What does the starting design look like, and how does it sit on its target? It is a minibinder of 79 residues, built mainly from three helices, and it is modelled against a DUF4998 domain-containing protein from Dyadobacter. Every structure and every binding outcome described here is a model's prediction, not an experimental finding.

The target's sequence: MSTIYKLATCLFFLAAFASCTDWDDFKKYQAGGEIVYPGKGDTIVVASGRNRMQLLWVLGADPRVIKYKLYWNNKADSLEAPVPADVIGDTMKIMIETLPEGSYNFEMFSLDAKGNISVPLRFNGRAYGTNYESGLLNRSIRSTSYNDSLKTLEVLWNDPDTVNVNTELKYIGIDSKTKSVVLGPEITASEVKDWKPGTILSYRSSFKPDRKAIDVFTATKYDTLSVTIK

The starting binder's sequence: SEGMSIEEKEEIAKSIIEIIEEMIDELEQLLEGKISDKNVSFPIFAGMTSPEKWKLLKALEKILDPVEFLFMKLRAKRQ

This is the structural model for those sequences.
């Protein structure tokens, strides 16, 4: 008694809370990645990307805020922009583009019309790129089995890493054309009814670096497999 | 319920986030082979197949985002 009640209770309360909020706004800002809460009561979600980063800033109701300043790379780089009045007490999306791959420390300040400056909101984030991508390893195949009576190839997959998004399986069809299927991490077996016997399989996986990542990365190379027919 | 204060809704949302994150972490450890079904804090996970665990993990990740967003909006309204 028990975990099922905990899950059911969570889902019930989630449904109740959903009746009080606008889910469409949430869908716009759905991002994978680590949520970073800089400072006391911080309300910034950091989402990693490919040579970029998304910040979702959930603002308080203070109508005096008219501008923000954001700093990184030991204040060598900065971004500043107005805060429109209609986002006060709501959310603001900030995109930081053209970021070399690496880890970053950020400081953000809000300002009012008199030039008063808030205490800094401090948070960290990562931008991913070719270094991350070059280290990706495809999901592996556990075994293959060809049923000559049914003309069906079965491919059994090993369980992938939890960051796996999908895997593309490429094969040569009986019509001699290159074909592909895409499988999610939950799929343990692929059934191919038009595989041309004797031809190789090629496969390549895609990944998100973390749950909040806004970009998908694909391994740089296909792996291949020669199918043994018995 | 409709009768809850913003502070009460915030605290419930925080509790839900913590439970979901714990479930996600345990499912990931199970799927990666770092723990076995004998060592689960959530008994429902014991006896689930790997495909079932994967489906639940993806569902929890989808639920986590809106709950975290709601928590942050509730927190902002208190300030």
């Amino acid at each position: 008694m028990s975990t099922i009640y905990k899950l059911a209770t969570c889902l019930f309360f989630l449904a109740a809370f959903a009746s009080c909020t606008d889910w469409d706004d949430f869908k716009k800002y759905q991002a994978g990645g680590e949520i970073v809460y800089p400072g006391k009561g911080d309300t910034i979600v950091v989402a990693s990307g490919r040579n970029r980063m998304q910040l979702l800033w959930v603002l308080g109701a203070d109508p005096r805020v008219i501008k923000y300043k954001l700093y990184w790379n030991n204040k060598a780089d900065s971004l500043e922009a107005p805060v429109p009045a209609d986002v006060i007490g709501d959310t603001m999306k900030i995109m930081i583009e053209t970021l070399p791959e690496g880890s970053y420390n950020f400081e953000m300040f809000s300002l009012d019309a008199k030039g008063n400056i808030s205490v800094p909101l401090r948070f960290n984030g990562r931008a991913y790129g070719t270094n991350y991508e070059s280290g990706l390893l495809n999901r592996s195949i556990r075994s293959t089995s060809y049923n000559d009576s049914l003309k069906t190839l079965e491919v059994l997959w090993n369980d992938p890493d939890t960051v796996n998004v999908n895997t593309e399986l490429k094969y040569i069809g009986i019509d001699s054309k290159t074909k592909s299927v895409v499988l999610g991490p939950e799929i343990t077996a692929s059934e191919v009814k038009d595989w041309k016997p004797g031809t190789i399989l090629s496969y390549r996986s895609s990944f998100k670096p973390d749950r909040k990542a806004i970009d998908v990365f694909t391994a740089t190379k296909y792996d291949t497999l020669s199918v043994t027919i018995k | 319920s409709e009768g809850m204060s913003i502070e009460e809704k915030e605290e419930i949302a925080k509790s839900i986030i913590e439970i979901i994150e714990e479930m996600i972490d345990e499912l990931e450890q199970l799927l990666e082979g770092k723990i076995s079904d004998k060592n689960v804090s959530f008994p429902i996970f014991a006896g689930m197949t790997s495909p079932e665990k994967w489906k639940l993990l993806k569902a929890l990740e989808k639920i986590l985002d809106p709950v975290e967003f709601l928590f942050m909006k509730l927190r902002a309204k208190r300030q």

In the predicted complex, helices 1 and 3 of the binder do most of the work. On helix 1, K9, I12, I16 and M23 lie along the target's first helix, touching residues such as L7, C10, F13 and F17, while E28 and E32 reach the target's T162, and E28 also forms a salt bridge with R211. On helix 3, W54 sits among the target's P160, D161, T162, P185 and E186. Further along, F69 and M72 cover a greasy patch that includes L56, V45 and V58, while D65 and E68 pair with K212 and K73 pairs with D90. The loop residue F42 rests against T3.

Would one anticipate the E28→Q/F42→T candidate to bind the target less well than the best design so far, which at this point is the starting design?

No, comparable binding is predicted, so the best design so far stays as it was. On helix 1, Q28 still lies against the target's T162 but gives up the salt bridge with R211, because glutamine is neutral. In the loop, T42 loses F42's contact with T3. Perhaps neither contact contributes much in this design, though the two mutations are tested only together.

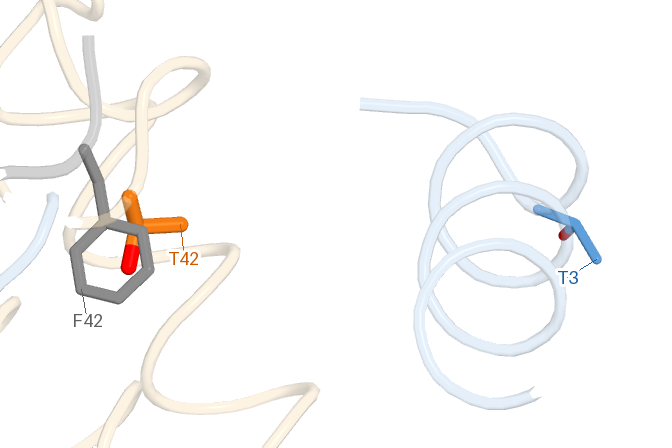
F42→T in the binder, beside the target's T3, with the old side chain in gray, the new one in orange and the target in blue. In every panel, a dashed line is a polar contact in that particular model; the text goes by what most predictions agree on, which may be fewer bonds.

We are trying to decide which designs to keep, so should the V40→A/W54→F/V67→L candidate bind the target worse than the best design so far?

No, it is predicted to bind better, and all three mutations are carried forward. F54, on helix 3, stays between the target's T162, P160, P185 and E186, trading W54's contact with D161 for one with D159. A smaller aromatic ring may fit this site more easily. The binder also shifts its pose: the side chain of K58 now hydrogen-bonds to the backbone of T162 and N164, while D65 loses its salt bridge with K212. Position 40 touches nothing steadily before or after, and L67 lets go of L14. The gain belongs to the set, not to any one mutation.

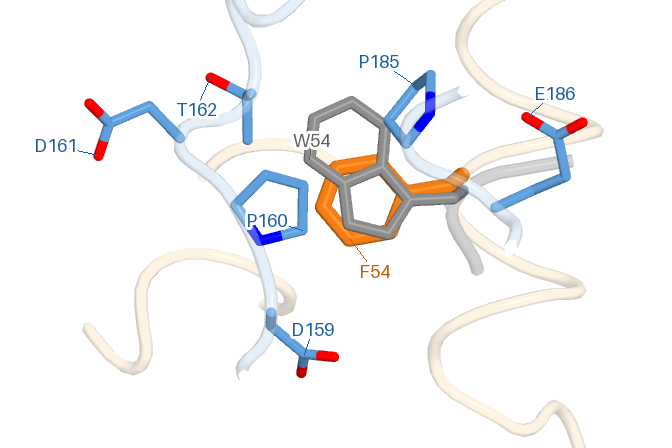
W54→F in the binder, with the target's D159, P160, D161, T162, P185 and E186.

How should the effect of E61→K/E68→S/R75→Q on predicted binding be classified: increased, decreased or unchanged?

Decreased, and by a large margin, so the best design so far is kept. All three positions are on helix 3. Before the change, E61 lies against the target's R211, E68 forms a salt bridge with K212, and R75 hydrogen-bonds to T43. The model is unsure how this candidate docks, so its new contacts cannot be read. A likely reason for the drop is charge: K61 would bring a positive group to a positive arginine, and S68 cannot form a salt bridge.

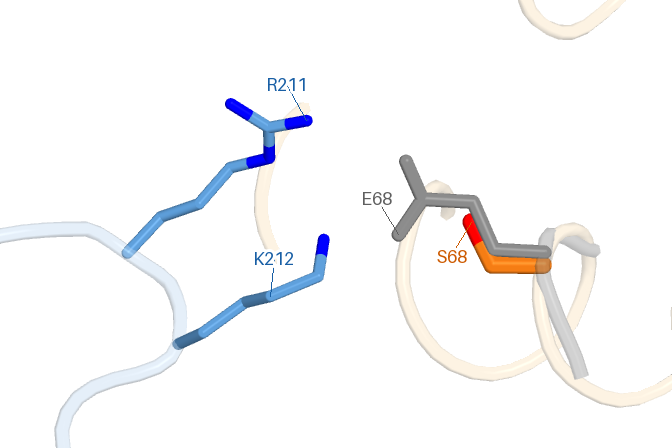
E68→S in the binder, laid onto the earlier design's pose, with the target's R211 and K212.

If I16→Y/E18→R/K77→V were introduced, should we expect the binder to improve?

No, a large decline is predicted, and the best design so far does not change. I16, on helix 1, is the only one of the three with a real contact, against the target's L14. E18 has no steady partner, and K77, near the end of the chain, only grazes G89. Tyrosine is bulkier and more polar than isoleucine, which may suit a greasy neighbor poorly. Even so, these contacts do not account for so large a loss, and the variant's own placement is uncertain.

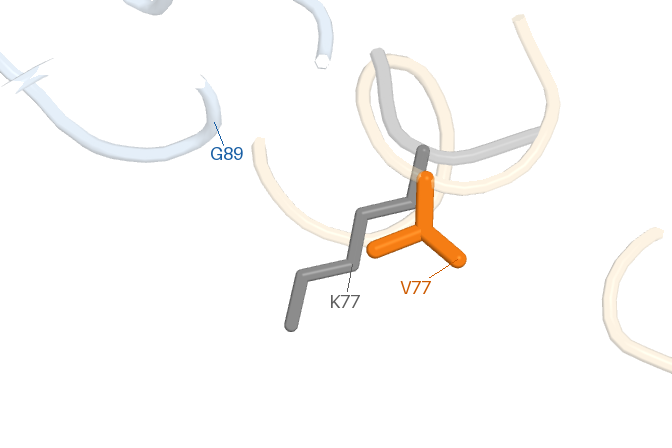
K77→V in the binder, laid onto the earlier design's pose, with the target's G89.

Would one anticipate the K14→V/I44→V/K73→R candidate to bind the target less well than the best design so far?

Yes, weaker binding is predicted, and the best design so far remains in place. K14 and I44 have no steady contact with the target in either version. K73, on helix 3, does: it forms a salt bridge with the target's D90, and R73 does not keep it, although arginine is also positive. Losing that pairing is a plausible reason for the decline. The whole pose shifts too, so the same charge in a differently shaped side chain is not a free swap here.

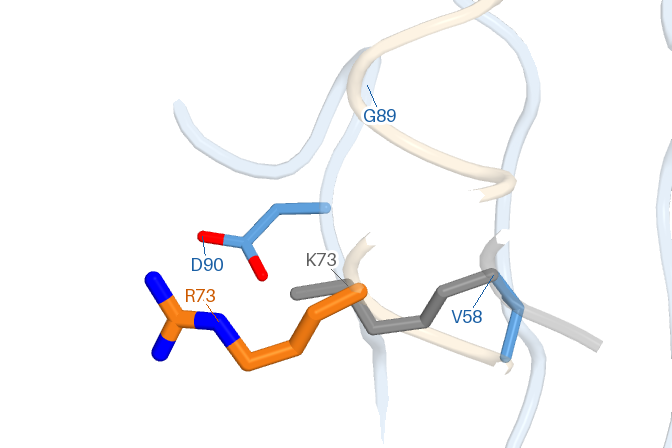
K73→R in the binder, with the target's V58, G89 and D90.

Should the F54→H/L64→M/E68→M candidate be expected to bind worse than the best design so far, if we are choosing which designs to keep?

Yes, far worse by prediction, so it is set aside. On helix 3, F54 is tucked among the target's D159, P160, T162, P185 and E186, L64 lies against R211, and E68 holds a salt bridge with K212. Histidine is more polar than phenylalanine, and methionine has no charge to offer K212. Either loss could matter, but the mutations come together and the model gives no dependable placement for the new side chains.

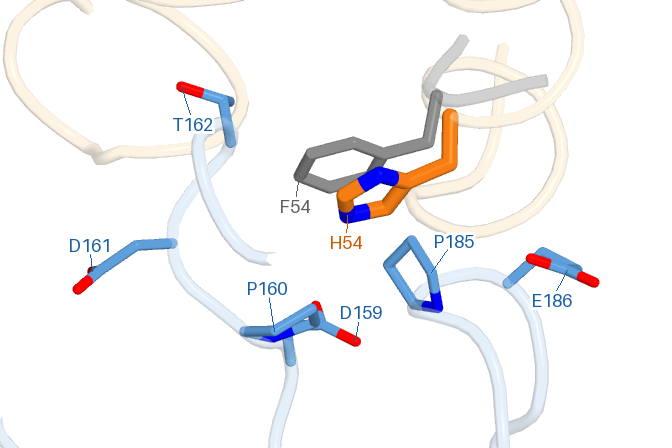
F54→H in the binder, with the target's D159, P160, D161, T162, P185 and E186.

Is the effect of K55→S/K77→Q on predicted binding an increase, a decrease or no change?

A decrease, so the best design so far holds its place. K55, on helix 3, makes only light contact with the target's E186, and K77, near the end of the chain, brushes G89. Serine is short and uncharged, so it would give up a positive group close to a negative residue, which may be part of the cost. The contacts being replaced are slight, however, and they do not fully explain the result. How the variant sits is also unclear.

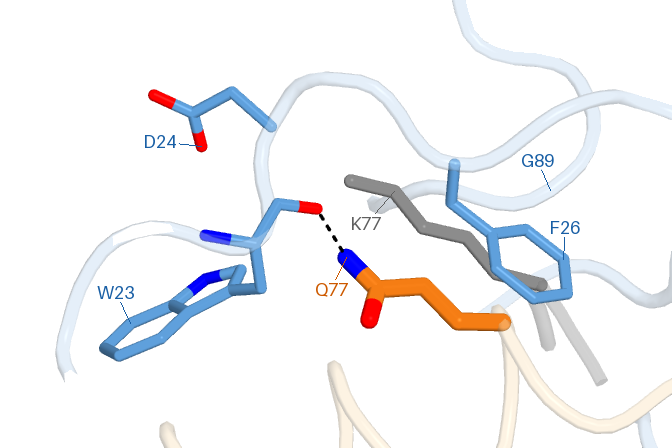
K77→Q in the binder, with the target's W23, D24, F26 and G89.

If we made the mutations E28→K/S50→N/A59→I, should we expect an improvement?

Yes, improved binding is predicted, and the three mutations join the best design so far. K28, on helix 1, lies against the target's T162 just as E28 does. N50, at the start of helix 3, keeps the hydrogen bond to D159 and adds packing against it, as a somewhat larger polar side chain can. I59 has no steady target contact. As the pose shifts, D65 forms salt bridges with both R211 and K212, and Q79 comes to rest on K40. Which mutation matters most cannot be told.

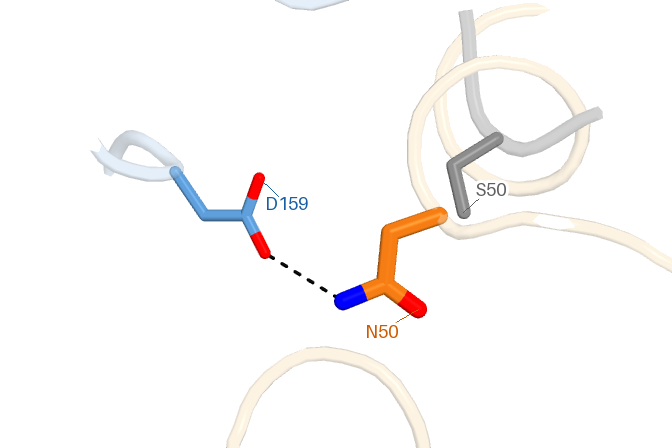
S50→N in the binder, with the target's D159.

Would one anticipate the I12→F/P51→Y/E61→Y/K77→Y candidate to bind the target less well than the best design so far?

Yes, much weaker binding is predicted, and nothing is carried forward. I12, on helix 1, sits against the target's F13. On helix 3, P51 touches E186 and T188, and E61 lies along R211. K77 has no steady contact. Three of the four mutations replace a fitted side chain with a larger aromatic one, and crowding is a reasonable suspicion. Y61 also lacks the negative charge that E61 holds near R211. With no reliable pose for the variant, the suspicion cannot be checked.

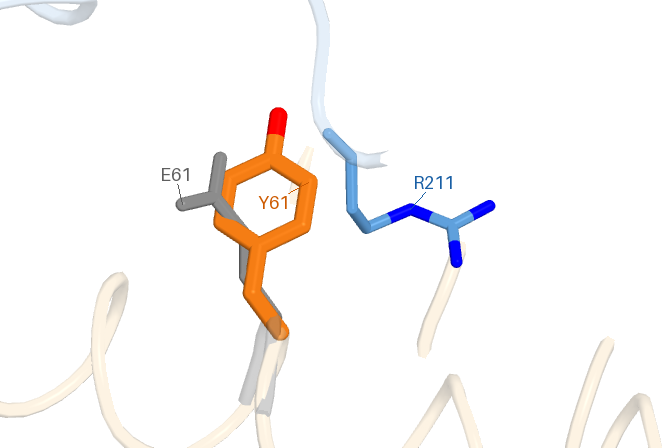
E61→Y in the binder, laid onto the earlier design's pose, with the target's R211.

We have to choose which designs to keep, so is the F54→M/F69→I candidate likely to bind worse than the best design so far?

No, it is predicted to bind better, and both mutations are kept. On helix 3, M54 stays against the target's P160, T162, P185 and E186, letting go only of D159. I69 still covers L56 but leaves T91. Nearby, K55 now lies against E186, while E32 no longer packs on T162. Both new side chains are nonpolar and less bulky than phenylalanine, which perhaps lets the helix settle more closely. The pair is tested as a unit, so the credit is shared.

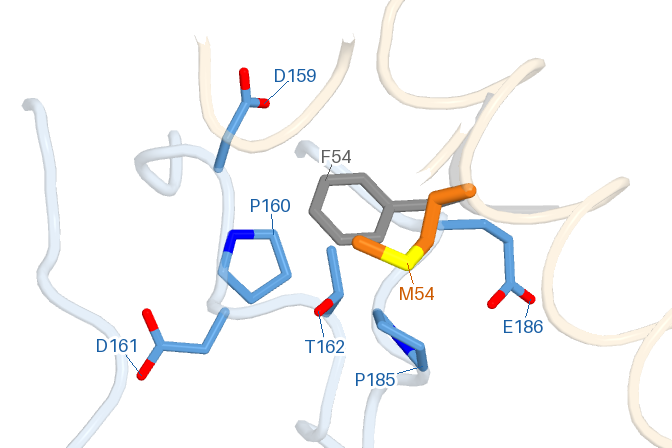
F54→M in the binder, with the target's D159, P160, D161, T162, P185 and E186.

How would E22→F/L67→M/E68→A be classified: as increasing, decreasing or not changing the predicted binding?

As decreasing it, strongly, so the best design so far is unchanged. Each mutation removes a contact. On helix 1, E22 has a salt bridge with the target's K6, and F22 has no steady contact. On helix 3, L67 rests on L14, and M67 does not. E68 pairs with both R211 and K212, and A68 reaches neither. The pose shifts, D65 loses its pairing with K212, and Q79 leaves G41. Removing two negative charges that face positive residues is the likeliest reason for the drop.

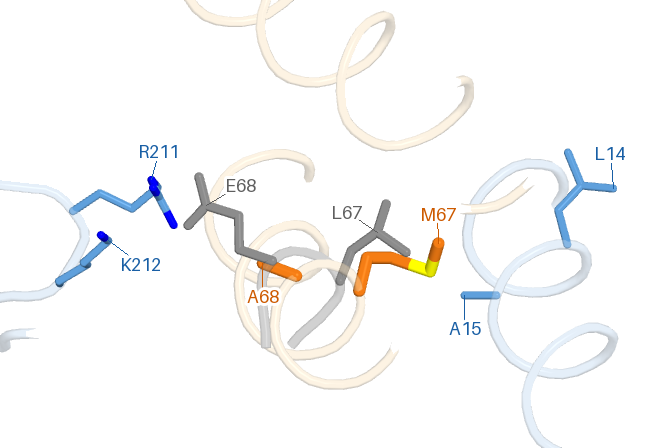
E68→A and L67→M in the binder, with the target's L14, A15, R211 and K212.

If we introduced E61→Q/D65→Q/M72→D, should the binder be expected to improve?

No, a large decline is predicted, and the best design so far stands. On helix 3, E61 lies against the target's R211, D65 forms salt bridges with R211 and K212, and M72 is fitted against T43, V45 and V58. A charged aspartate in that mostly greasy spot is a poor match, and this probably hurts. The two glutamines also take negative charge away from the positive pair, so the blame cannot be narrowed to one position.

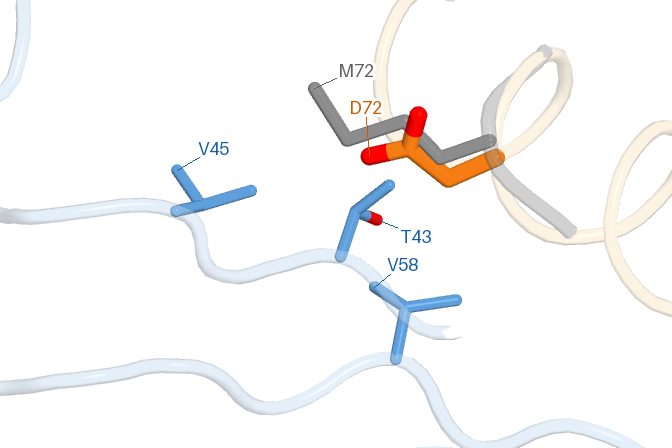
M72→D in the binder, laid onto the earlier design's pose, with the target's T43, V45 and V58.

Would one anticipate weaker binding from the E2→L/F42→Q/P51→L candidate than from the best design so far?

Yes, far weaker binding is predicted, and the candidate is dropped. E2 has no steady contact, F42 in the loop touches the target's T3, and P51 at the start of helix 3 touches T188. Losing F42's contact is no obvious disaster, since F42→T, paired with E28→Q, left predicted binding about level. Leucine at 51 is flexible where proline is rigid, which may matter, but the known contacts do not explain the size of the drop.

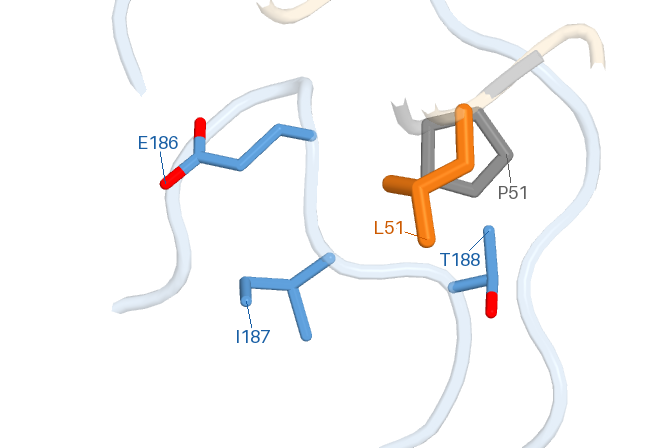
P51→L in the binder, with the target's E186, I187 and T188.

Should we keep the I20→E/L67→Y/M72→F/A76→Y candidate, or is it likely to bind worse than the best design so far?

It is predicted to bind worse, so the best design so far is kept. Some contacts actually grow: on helix 3, F72 keeps the target's T43, V45 and V58 and adds Y37, and near the chain's end Y76 packs against A61 and G89. Elsewhere the fit loosens. Y67 only skims F13, A16 and F17 where L67 rests on L14, and Q79 loses G41. On helix 1, E20 now lies against F13, and a charged side chain beside a greasy ring is a plausible part of the cost.

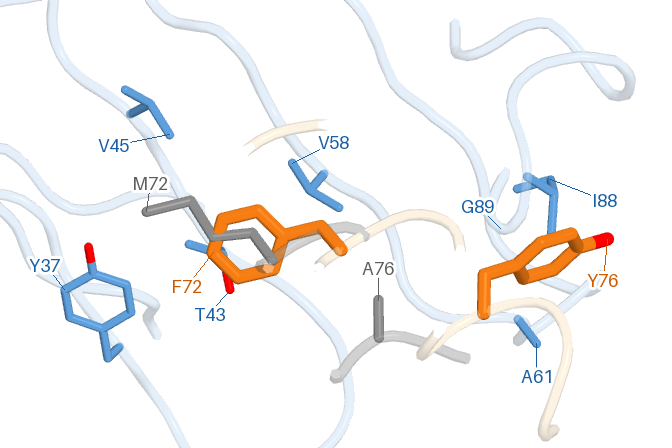
M72→F and A76→Y in the binder, with the target's Y37, T43, V45, V58, A61, I88 and G89.

Does F42→I/K55→I/E61→P increase, decrease or leave unchanged the predicted binding?

It decreases it, by a large margin, and the best design so far carries on. I42 loses the contact with the target's T3. I55 still lies against E186 and P61 still lies against R211, so those contacts survive in outline. What disappears as the pose shifts is K58's grip: its hydrogen bonds to the backbone of T162 and N164, and its packing on P185. Proline disrupts helices, and one placed in the middle of helix 3 is a likely culprit, though not an isolated one.

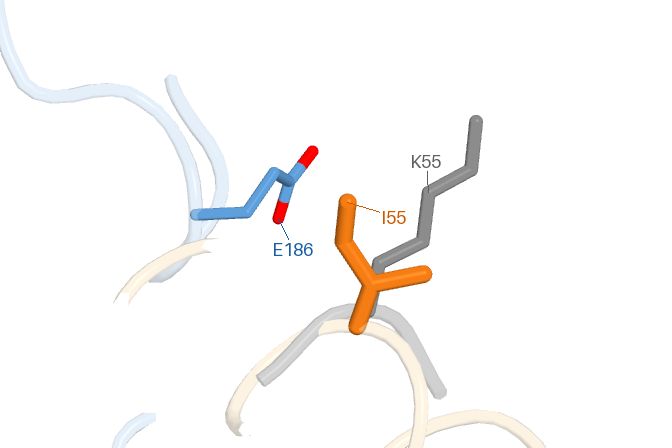
K55→I in the binder, with the target's E186.

If D65→N/L67→V/M72→L/K77→Q were introduced, should we expect the binder to improve?

Yes, improvement is predicted, and all four mutations are carried forward. On helix 3, N65 swaps two salt bridges for a hydrogen bond to the target's R211. V67 no longer reaches L14. L72 keeps T43 and V58 but leaves V45, which I69 now covers, so the greasy patch stays occupied. Q77 merely brushes F26, where K77 packed on W23 and F26. Several contacts are lost, so the list does not plainly explain the gain; the shifted pose may simply fit better overall.

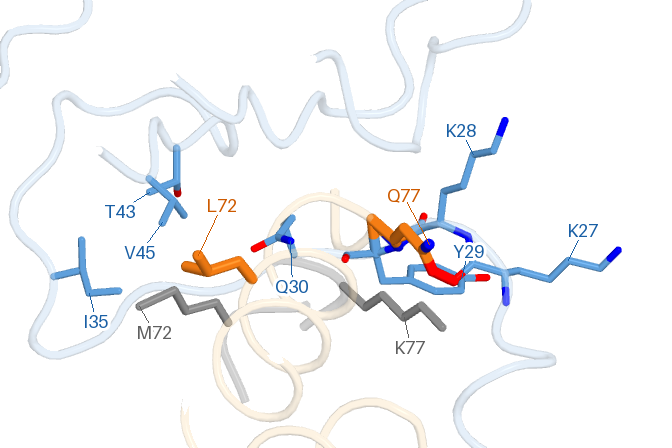
M72→L and K77→Q in the binder, with the target's K27, K28, Y29, Q30, I35, T43 and V45.

Would one anticipate the P51→E/L64→M/L72→I/R75→N candidate to bind the target less well than the best design so far?

Yes, much weaker binding is predicted, and the best design so far does not change. All four positions are on helix 3 and all four touch the target: P51 against T188, L64 against R211, L72 against T43 and V58, and R75 through a hydrogen bond to T43. Asparagine is much shorter than arginine and may not reach T43, which is one possible reason. With four working contacts altered at once and no trustworthy pose, the loss cannot be assigned.

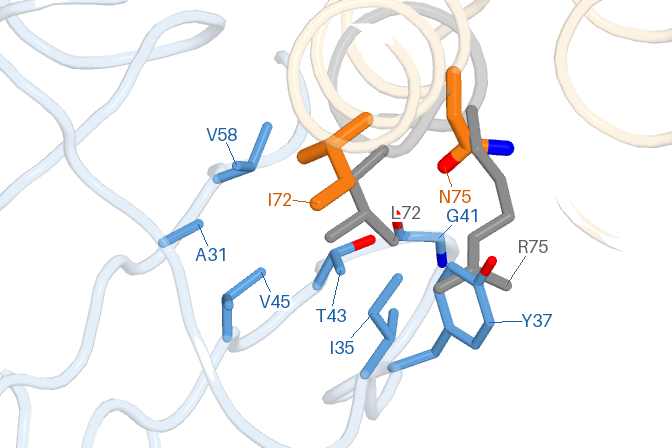
L72→I and R75→N in the binder, with the target's A31, I35, Y37, G41, T43, V45 and V58.

We want to know what to keep, so should the K55→Q/L74→F/A76→G candidate bind worse than the best design so far?

Yes, far worse by prediction, and it is not adopted. K55, on helix 3, lies against the target's E186, and Q55 would lack the positive charge that suits that neighbor. L74 has no steady target contact, and A76 only skims G41, V58, L59 and G60. The lost charge may contribute, but contacts this modest do not explain so large a drop, and the variant's pose is not dependable.

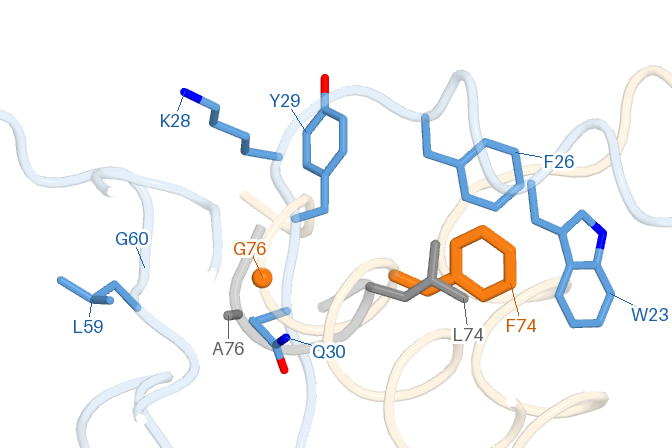
A76→G and L74→F in the binder, laid onto the earlier design's pose, with the target's W23, F26, K28, Y29, Q30, L59 and G60.

Which design is the best overall? It is the one that took in D65→N/L67→V/M72→L/K77→Q, and it is predicted to bind far better than the starting design. Compared with that start it carries E28→K, V40→A, S50→N, W54→M, A59→I, D65→N, F69→I, M72→L and K77→Q; position 67 has gone from valine to leucine and back.

The best design's sequence: SEGMSIEEKEEIAKSIIEIIEEMIDELKQLLEGKISDKNASFPIFAGMTNPEKMKLLKILEKILNPVEILFLKLRAQRQ

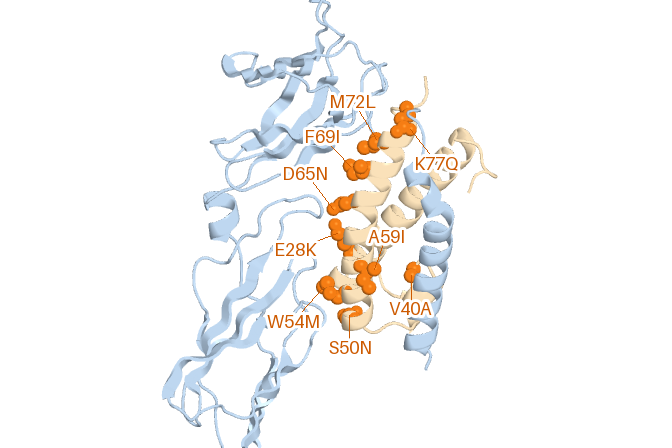
The whole final complex, with the target in pale blue, the binder in pale orange, and the side chains that differ from the start shown as orange spheres.

So what does this target want from a binder? The predictions favor a helix 3 that does most of the holding. Position 54, set among the target's P160, T162, P185 and E186, favors a nonpolar side chain: phenylalanine and then methionine appear in improved designs, histidine in a much poorer one. Positions 69 and 72 cover L56, V45, T43 and V58, where isoleucine and leucine respectively serve well. At 72, aspartate, phenylalanine and isoleucine all appear in weaker candidates.

The positive pair R211 and K212 favors acidic neighbors. Every replacement tried at E61 or E68 falls in a far weaker candidate, so both are best kept, while position 65 seems to accept asparagine. K55 near E186, K73 with D90, R75 with T43, and P51 against T188 also look worth keeping, and so does K58, whose side chain holds the backbone of T162 and N164. At position 50, asparagine suits D159.

What is best avoided is charge in the greasy patch, lost negative charge opposite R211 and K212, and proline within helix 3. Most of these lessons come from mutations tested together, so they are leanings rather than rules. Positions 42 and 77 stay unresolved, since their replacements appear in candidates with quite different outcomes.